Researcher: The target is a monooxygenase, with this sequence: MTARLVVYHRAPTDDPLAVERAYRLFLPDFRPTPGVLGVALLRLAKDPYGYAVITDWEDADAYERWRQGPAHQQRKTPLRPYQDQQRTPCYELYEVLDTAPAAARDLAAKDSAPGTARDADKEYPS

The starting minibinder is: MNLTEEEKQAIIKIQRKIVKKNVKAGYRLLRMYQRMLRKVMKKAHRTFRRMDKAEKESKEEYERLLKKAKRLYNEAQDILDLMEELRKAIAEAN

Here is the predicted structure of the unmutated complex.
């Protein structure tokens, strides 16, 4: 069962791009990690300092092997200083129970405008 | 602060003894680490801004700054390790 790790981060007020730059250093070293399916960087739409890094794993065992391994325990990431200390913990691990494709829309409208599997995204909430 | 694992473990043991005797000393040490971390992160942020400029002008300067940025992040992570263990010790003493 696919696992999804969400790690929350916060950029300092005098450097709103700090997390994005740290992510660029982090990503090449992390991507080859066994069991990783993908990585995404998110920024809150209404708070330019709030970020999340999403990592998708083949399963929870792959994540746990990484978490307990030397890469995580000893080789820290450039992102670690920006982990959101107002959250305890600053991360959440999910099991992915289901995914569904977006409802079909007029492909011509999709090509010309976003307006956009985004209804499904908006209904997938917060 | 670029610590070997052995040095880090030695400091962690000392921190636990300090907190066990006097939790207020533990909080003072935590504030010291917070100040150290802020200084290191300010240097890292300046280094990144200089890297953006150097990328257009000098590959040698860019690579020099990249190495410095990596060292600064490693230093920050050592401080965070010590702070994490210190917070655990403080929680156990309370």
């Amino acid at each position: 069962m696919t696992a999804r790790l969400v790690v929350y981060h916060r950029a300092p007020t005098d450097d709103p791009l700090a997390v994005e730059r740290a992510y660029r250093l982090f990503l090449p070293d992390f991507r080859p990690t066994p069991g990783v399916l993908g990585v995404a960087l998110l920024r809150l739409a209404k708070d330019p300092y709030g970020y999340a890094v999403i990592t998708d794993w083949e399963d929870a065992d792959a994540y746990e092997r990484w978490r307990q391994g030397p890469a995580h325990q000893q080789r820290k990431t450039p992102l670690r200083p920006y982990q959101d200390q107002q959250r305890t913990p600053c991360y959440e691990l999910y099991e992915v129970l289901d995914t569904a494709p977006a409802a079909a829309r007029d492909l011509a409208a999709k090509d010309s405008a976003p307006g956009t599997a985004r209804d499904a995204d908006k209904e997938y909430p917060s | 602060m670029n610590l070997t694992e052995e040095e880090k473990q030695a400091i962690i043991k000392i921190q636990r003894k300090i907190v066990k005797k006097n939790v207020k000393a533990g909080y003072r040490l935590l504030r010291m680490y917070q100040r150290m971390l802020r200084k290191v992160m300010k240097k890292a942020h300046r280094t990144f801004r200089r890297m953006d400029k150097a990328e257009k002008e000098s590959k040698e300067e860019y690579e020099r700054l990249l190495k410095k940025a990596k060292r600064l992040y490693n230093e920050a992570q050592d401080i965070l390790d010590l702070m994490e263990e210190l917070r655990k010790a403080i929680a156990e003493a309370n």

Modeller: All structures and binding effects here are model predictions, so experiments might show something different.

Researcher: For binding to the target, is the binder mutation p.Asp52Asn an upgrade or a downgrade?

Modeller: A predicted downgrade. Asp52, on the binder's second helix, only grazes target Arg21. Asparagine keeps its size but removes the charge, and the variant cannot be placed reliably on the target. Lost attraction to the arginine may be responsible. The starting design remains the incumbent.

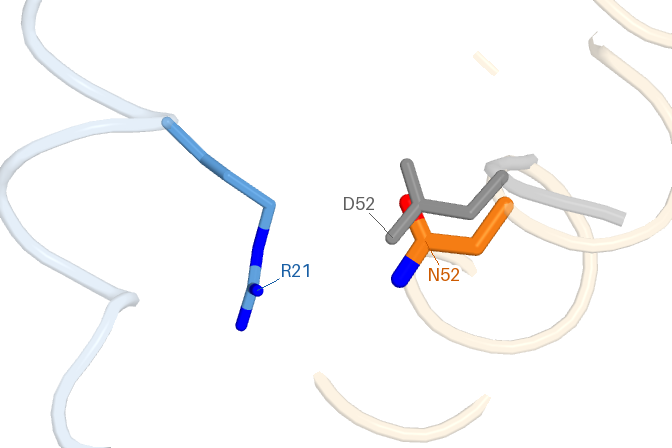
Mutation p.Asp52Asn is overlaid on the earlier design's pose near target Arg21, with the old side chain gray, the new one orange and target residues blue. In every panel, a dashed line is a polar contact in that particular model; the description keeps to bonds found in a majority of the models.

Researcher: Is the interaction likely to be reinforced by p.Asp52Tyr?

Modeller: No, it is predicted to be undermined. A bulky neutral ring replaces the small acid near target Arg21, and no dependable binding mode emerges. Either size or lost charge could matter. Binder Asp52 stays.

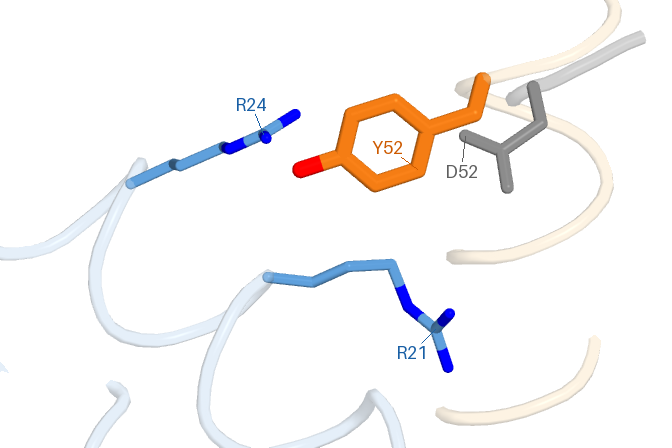
Mutation p.Asp52Tyr is overlaid on the earlier design's pose near target Arg21 and Arg24.

Researcher: Is binding enhanced by p.Asp52Glu?

Modeller: No, predicted binding is diminished, with the binder's placement uncertain. Glutamate keeps the charge and adds a methylene, so charge alone seems insufficient. Aspartate stays, though its faint contact with target Arg21 does not explain so strict a preference.

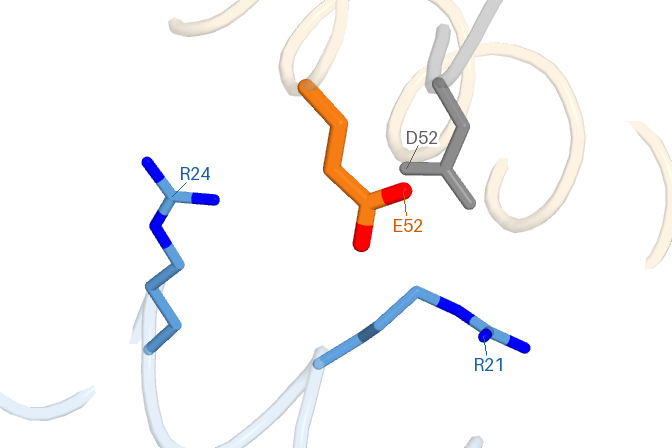
Mutation p.Asp52Glu is shown with target Arg21 and Arg24.

Researcher: Where does p.Asp81Leu stand relative to the incumbent?

Modeller: Behind it in predicted binding. Asp81, on the binder's third helix, forms a salt bridge with target Arg80. Leucine cannot pair with that charge, which plausibly explains why the variant finds no clear position. The mutation is dropped.

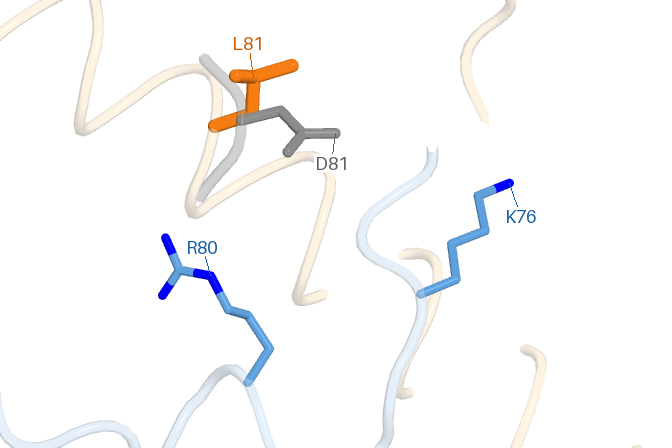
Mutation p.Asp81Leu is shown with target Lys76 and Arg80.

Researcher: True or false: p.Tyr73Pro strengthens binding.

Modeller: False; modelled binding gets weaker. Tyr73, on the binder's third helix, rests against target Leu25, Pro78, Pro81 and Tyr82, and hydrogen-bonds to that tyrosine. Proline removes the ring and tends to disrupt helices, and either could explain the lack of a reliable complex. The incumbent stands.

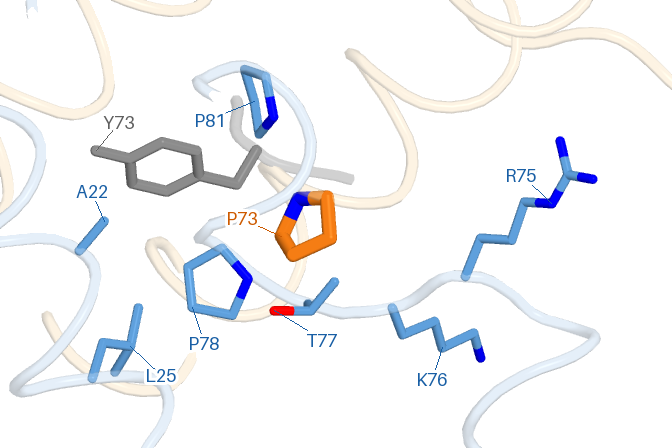
Mutation p.Tyr73Pro is shown with target residues including Leu25, Pro78 and Pro81.

Researcher: Is p.Phe48Lys + p.Gln77Glu an upgrade or a downgrade?

Modeller: A computed downgrade, so neither is kept. Phe48, on the binder's second helix, lies against target Arg21 and Leu25. Gln77, on its third, touches target Lys76, Thr77 and Arg80, hydrogen-bonding to the backbone of Lys76 and Thr77 and, through its own backbone, to Arg80. The variant has no trustworthy placement. Lysine may repel target Arg21, and glutamate loses the amide's hydrogen-bond donor, but this round cannot separate the effects.

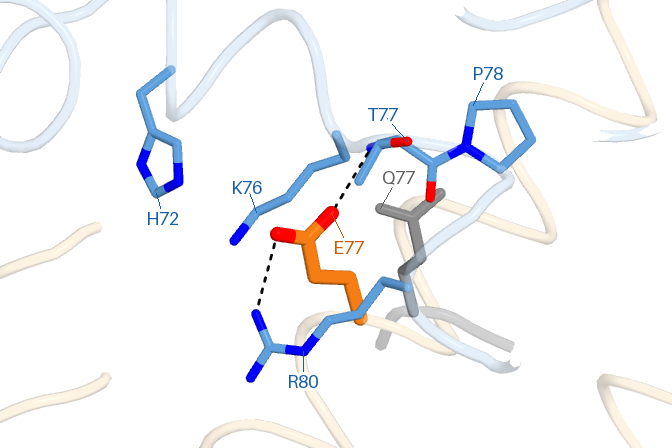
Mutation p.Gln77Glu is shown with target residues including Lys76, Thr77 and Arg80.

Researcher: Is the interaction likely to be reinforced by p.Gln77Tyr?

Modeller: Yes, it is predicted to be reinforced, and this variant becomes the incumbent. Tyrosine still lies against target Lys76 and Thr77 and hydrogen-bonds to the Thr77 backbone, while glutamine's other hydrogen bonds and its Arg80 contact disappear. The broad ring may fit this target loop well enough to outweigh those losses.

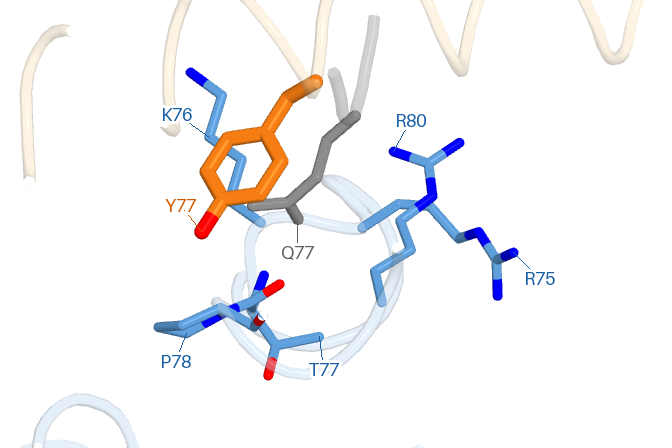
Mutation p.Gln77Tyr is shown with target residues including Lys76, Thr77 and Arg80.

Researcher: Is binding enhanced by p.Tyr77Phe?

Modeller: No, predicted binding is greatly diminished, and no convincing complex emerges. Phenylalanine lacks only the hydroxyl, suggesting that the hydrogen bond to the target's Thr77 backbone matters and a ring alone is insufficient. Binder Tyr77 stays.

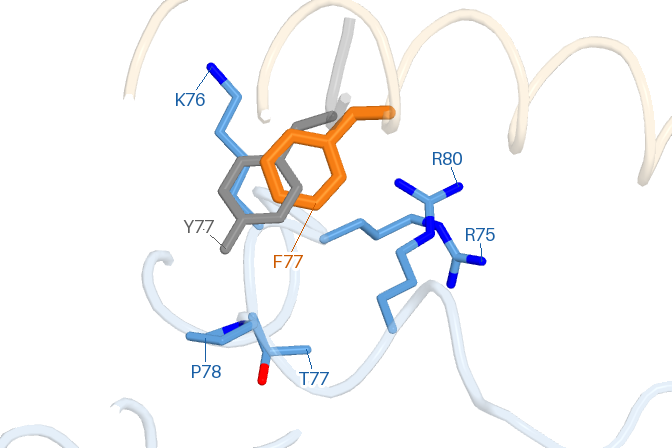
Mutation p.Tyr77Phe is shown with target residues including Lys76 and Thr77.

Researcher: Where does p.Asn74Asp stand relative to the incumbent?

Modeller: About level in predicted binding, so it is not adopted. On the binder's third helix, both asparagine and aspartate merely brush target Lys76. The added charge forms no salt bridge, and proximity alone apparently earns little.

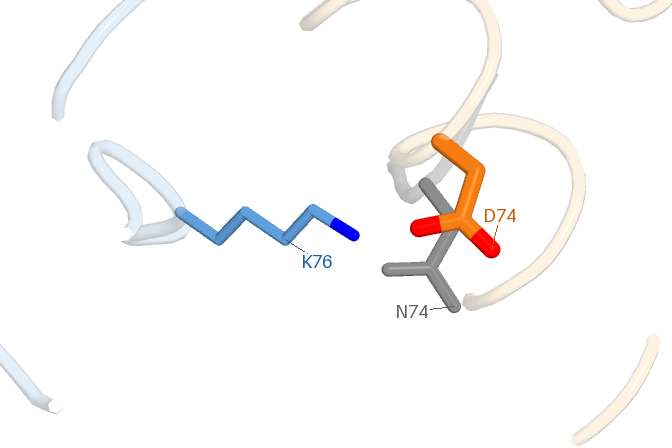
Mutation p.Asn74Asp is shown with target Lys76.

Researcher: True or false: p.Tyr77Trp strengthens binding.

Modeller: False; computed binding gets weaker. Like tyrosine, tryptophan contacts target Lys76 and Thr77 and hydrogen-bonds to the Thr77 backbone. Binder His45 even gains contact with target Tyr82. The contacts do not explain the decline, and tyrosine is retained.

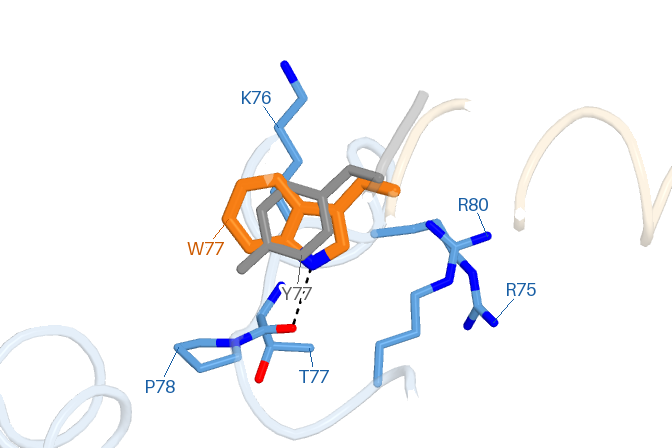
Mutation p.Tyr77Trp is shown with target residues including Lys76 and Thr77.

Researcher: Is p.Phe48Tyr + p.Glu84Pro an upgrade or a downgrade?

Modeller: A large predicted downgrade, and both are discarded. In the incumbent, Glu84 on the third helix forms salt bridges with target Arg75 and Arg80. Proline removes that charge and may distort the helix, while tyrosine at binder position 48 adds a hydroxyl near target Arg21 and Leu25. Either could account for the variant's unresolved placement.

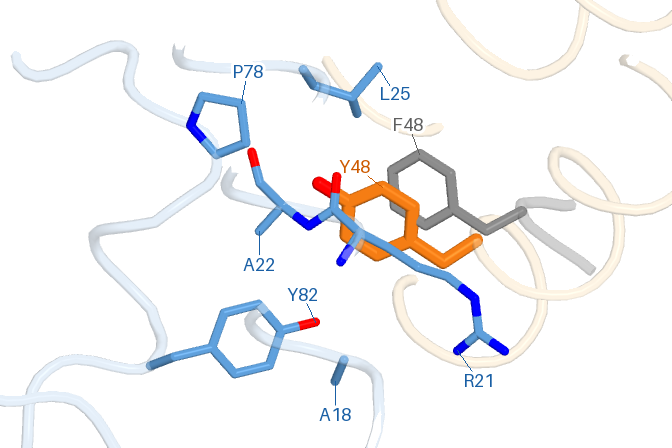
Mutation p.Phe48Tyr is shown with target residues including Arg21, Ala22 and Leu25.

Researcher: Is the interaction likely to be reinforced by p.Tyr73Val?

Modeller: No, it is predicted to be severely undermined. Binder Tyr73 spans target Leu25, Pro78 and Pro81 and hydrogen-bonds to Tyr82, whereas the valine variant has no reliable binding mode. Valine is hydrophobic, but probably too short for this patch, and it suits helices poorly. The incumbent holds.

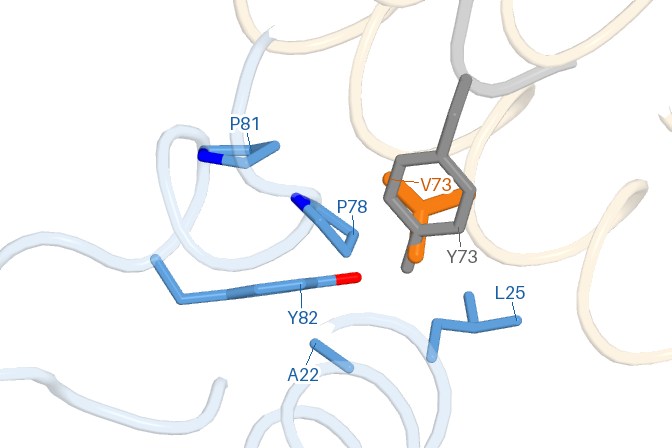
Mutation p.Tyr73Val is shown with target Ala22, Leu25, Pro78, Pro81 and Tyr82.

Researcher: Is binding enhanced by p.Tyr77Asp?

Modeller: No, predicted binding is essentially unaltered, so tyrosine stays. Aspartate keeps contact with target Lys76 and loses Thr77, but engages Arg80 through packing, a salt bridge and a hydrogen bond from the binder's backbone. One polar anchor seems to substitute for another, an option phenylalanine's side chain lacks.

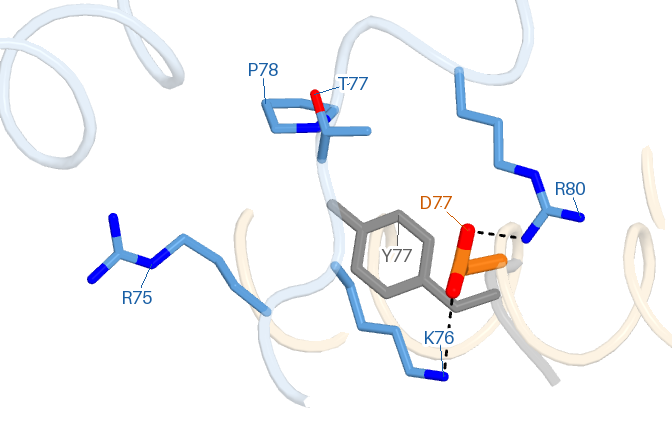
Mutation p.Tyr77Asp is shown with target residues including Lys76, Thr77 and Arg80.

Researcher: Where does p.Glu84Lys stand relative to the incumbent?

Modeller: Far behind in modelled binding. A positive side chain replaces the acid that pairs with target Arg75 and Arg80, and the binder's position becomes uncertain. Attraction has probably turned into repulsion. Binder Glu84 is kept.

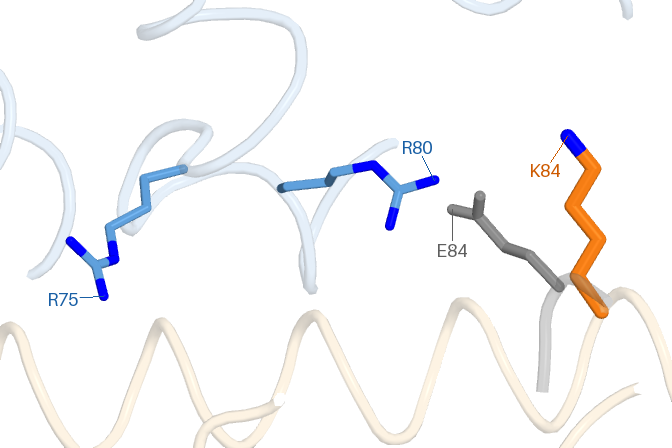
Mutation p.Glu84Lys is shown with target Arg75 and Arg80.

Researcher: True or false: p.Ala10Glu + p.Tyr73Phe strengthens binding.

Modeller: True, predicted binding improves, and both enter the incumbent. Position 10, on the binder's first helix, makes no lasting target contact before or after. Binder Phe73 loses the hydrogen bond to target Tyr82 and the contact with Leu25, settling against Pro78, Pro81 and Tyr82. Elsewhere, binder His45 gains contact with target Tyr82, binder Phe48 reaches target Ala22, and binder Asp52 forms a salt bridge with target Arg21. A plain ring may suit the largely nonpolar patch, but neither mutation can be credited alone.

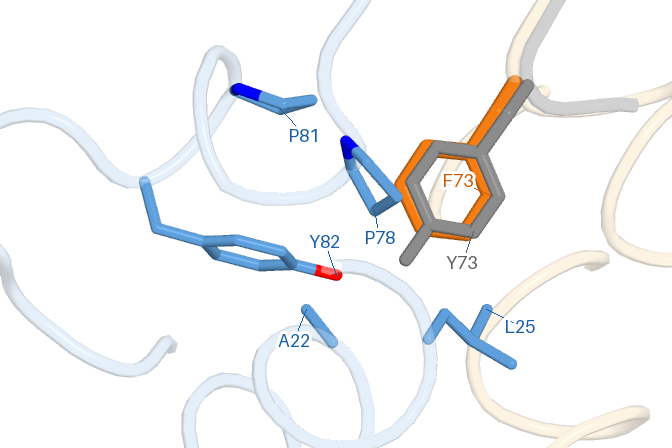
Mutation p.Tyr73Phe is shown with target Ala22, Leu25, Pro78, Pro81 and Tyr82.

Researcher: Is p.Phe48Met an upgrade or a downgrade?

Modeller: A large predicted upgrade, giving a new incumbent. Methionine keeps the contacts with target Arg21 and Leu25 but gives up Ala22. Binder Phe73 now reaches target Leu25, while binder Glu55 loses a salt bridge with target Arg24. A flexible nonpolar chain may fit this target helix better than a rigid ring, though the contacts alone do not explain the size of the gain.

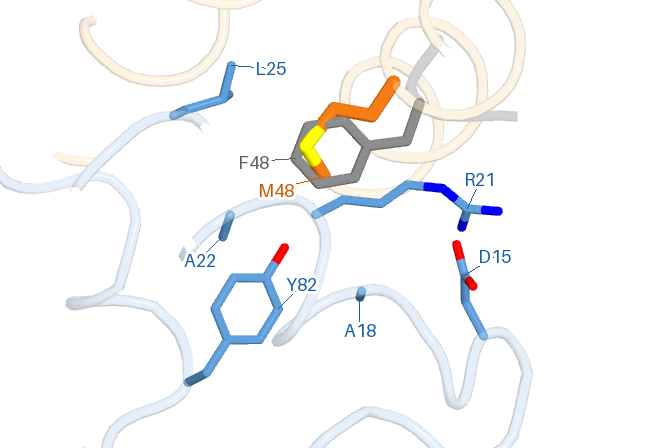
Mutation p.Phe48Met is shown with target residues including Arg21, Ala22 and Leu25.

Researcher: Is the interaction likely to be reinforced by p.Leu80Glu + p.Glu84Trp?

Modeller: No, it is predicted to be badly undermined, and neither is retained. Leu80, on the binder's third helix, nestles against target Arg80 and Pro81. Glutamate puts a charge into that packing, while tryptophan cannot reproduce binder Glu84's salt bridges to target Arg75 and Arg80. No clear complex emerges, and either change could be responsible.

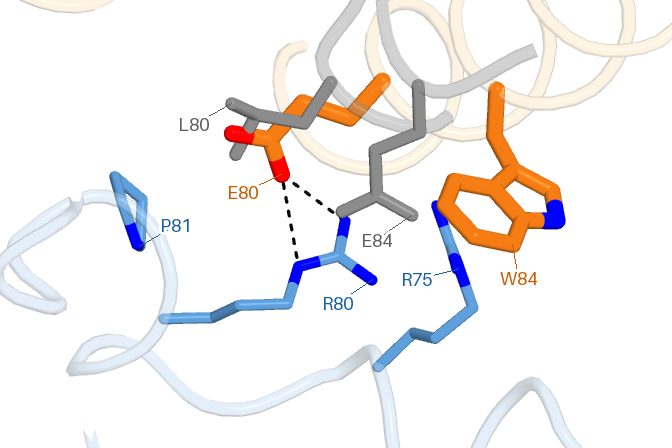
Mutations p.Leu80Glu + p.Glu84Trp are shown with target Arg75, Arg80 and Pro81.

Researcher: Is binding enhanced by p.Met48Glu + p.Leu80Asp?

Modeller: No, computed binding is sharply diminished, so the incumbent stands. Binder Met48 lies against target Arg21 and Leu25, and binder Leu80 against target Arg80 and Pro81; with acids at both positions, the binder cannot be placed reliably. The nearby arginines apparently do not compensate for lost nonpolar packing, though each mutation's share is unknown.

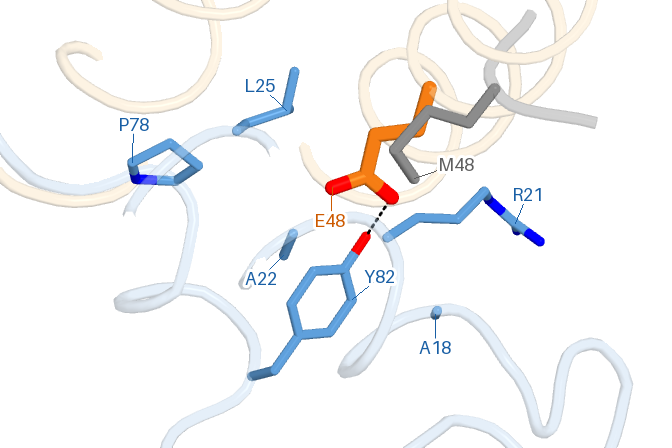
Mutation p.Met48Glu is shown with target residues including Arg21 and Leu25.

Researcher: Which design is best overall?

Modeller: The one carrying p.Ala10Glu + p.Phe48Met + p.Tyr73Phe + p.Gln77Tyr. It is predicted to bind far better than the start, and its interface is modelled with confidence. Its sequence is: MNLTEEEKQEIIKIQRKIVKKNVKAGYRLLRMYQRMLRKVMKKAHRTMRRMDKAEKESKEEYERLLKKAKRLFNEAYDILDLMEELRKAIAEAN

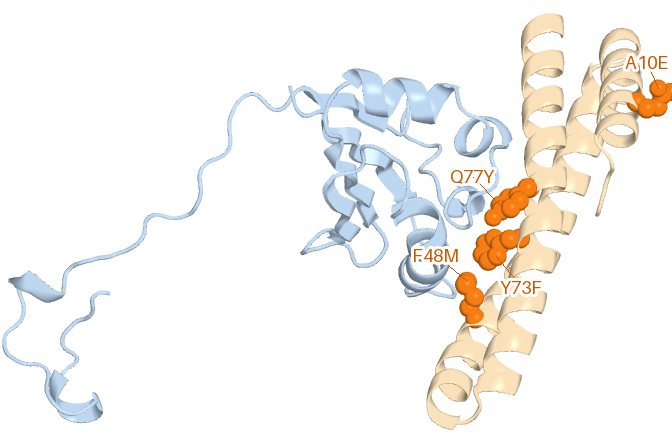
The whole final complex is shown with the target pale blue, the binder pale orange and the side chains that differ from the start as orange spheres.

Researcher: What does this target want from a binder?

Modeller: The predictions favor nonpolar packing flanked by acids, presented by the binder's second and third helices. Flexible Met48 suits target Arg21 and Leu25, aromatic Phe73 covers target Leu25, Pro78 and Pro81, and aliphatic Leu80 meets target Arg80 and Pro81.

Among the binder's acids, Asp52 pairs with target Arg21 and Arg24, Asp81 with target Arg80, and Glu84 with target Arg75 and Arg80. Binder position 77 appears to need a well-fitted polar anchor, either tyrosine reaching the target's Thr77 backbone or aspartate reaching its Arg80.

Other binder contacts are untested by mutation: Met41 with target Pro81 and Tyr82, His45 with target Pro12, Asp15, Ala18 and Tyr82, and Arg49 with target Asp15 and Arg21.

In the binder, the predictions disfavor proline or valine at 73, phenylalanine or tryptophan at 77, leucine at 81, lysine at 84, and replacing Asp52, even with glutamate. On the evidence of paired mutations only, they also favor keeping charges out of positions 48 and 80.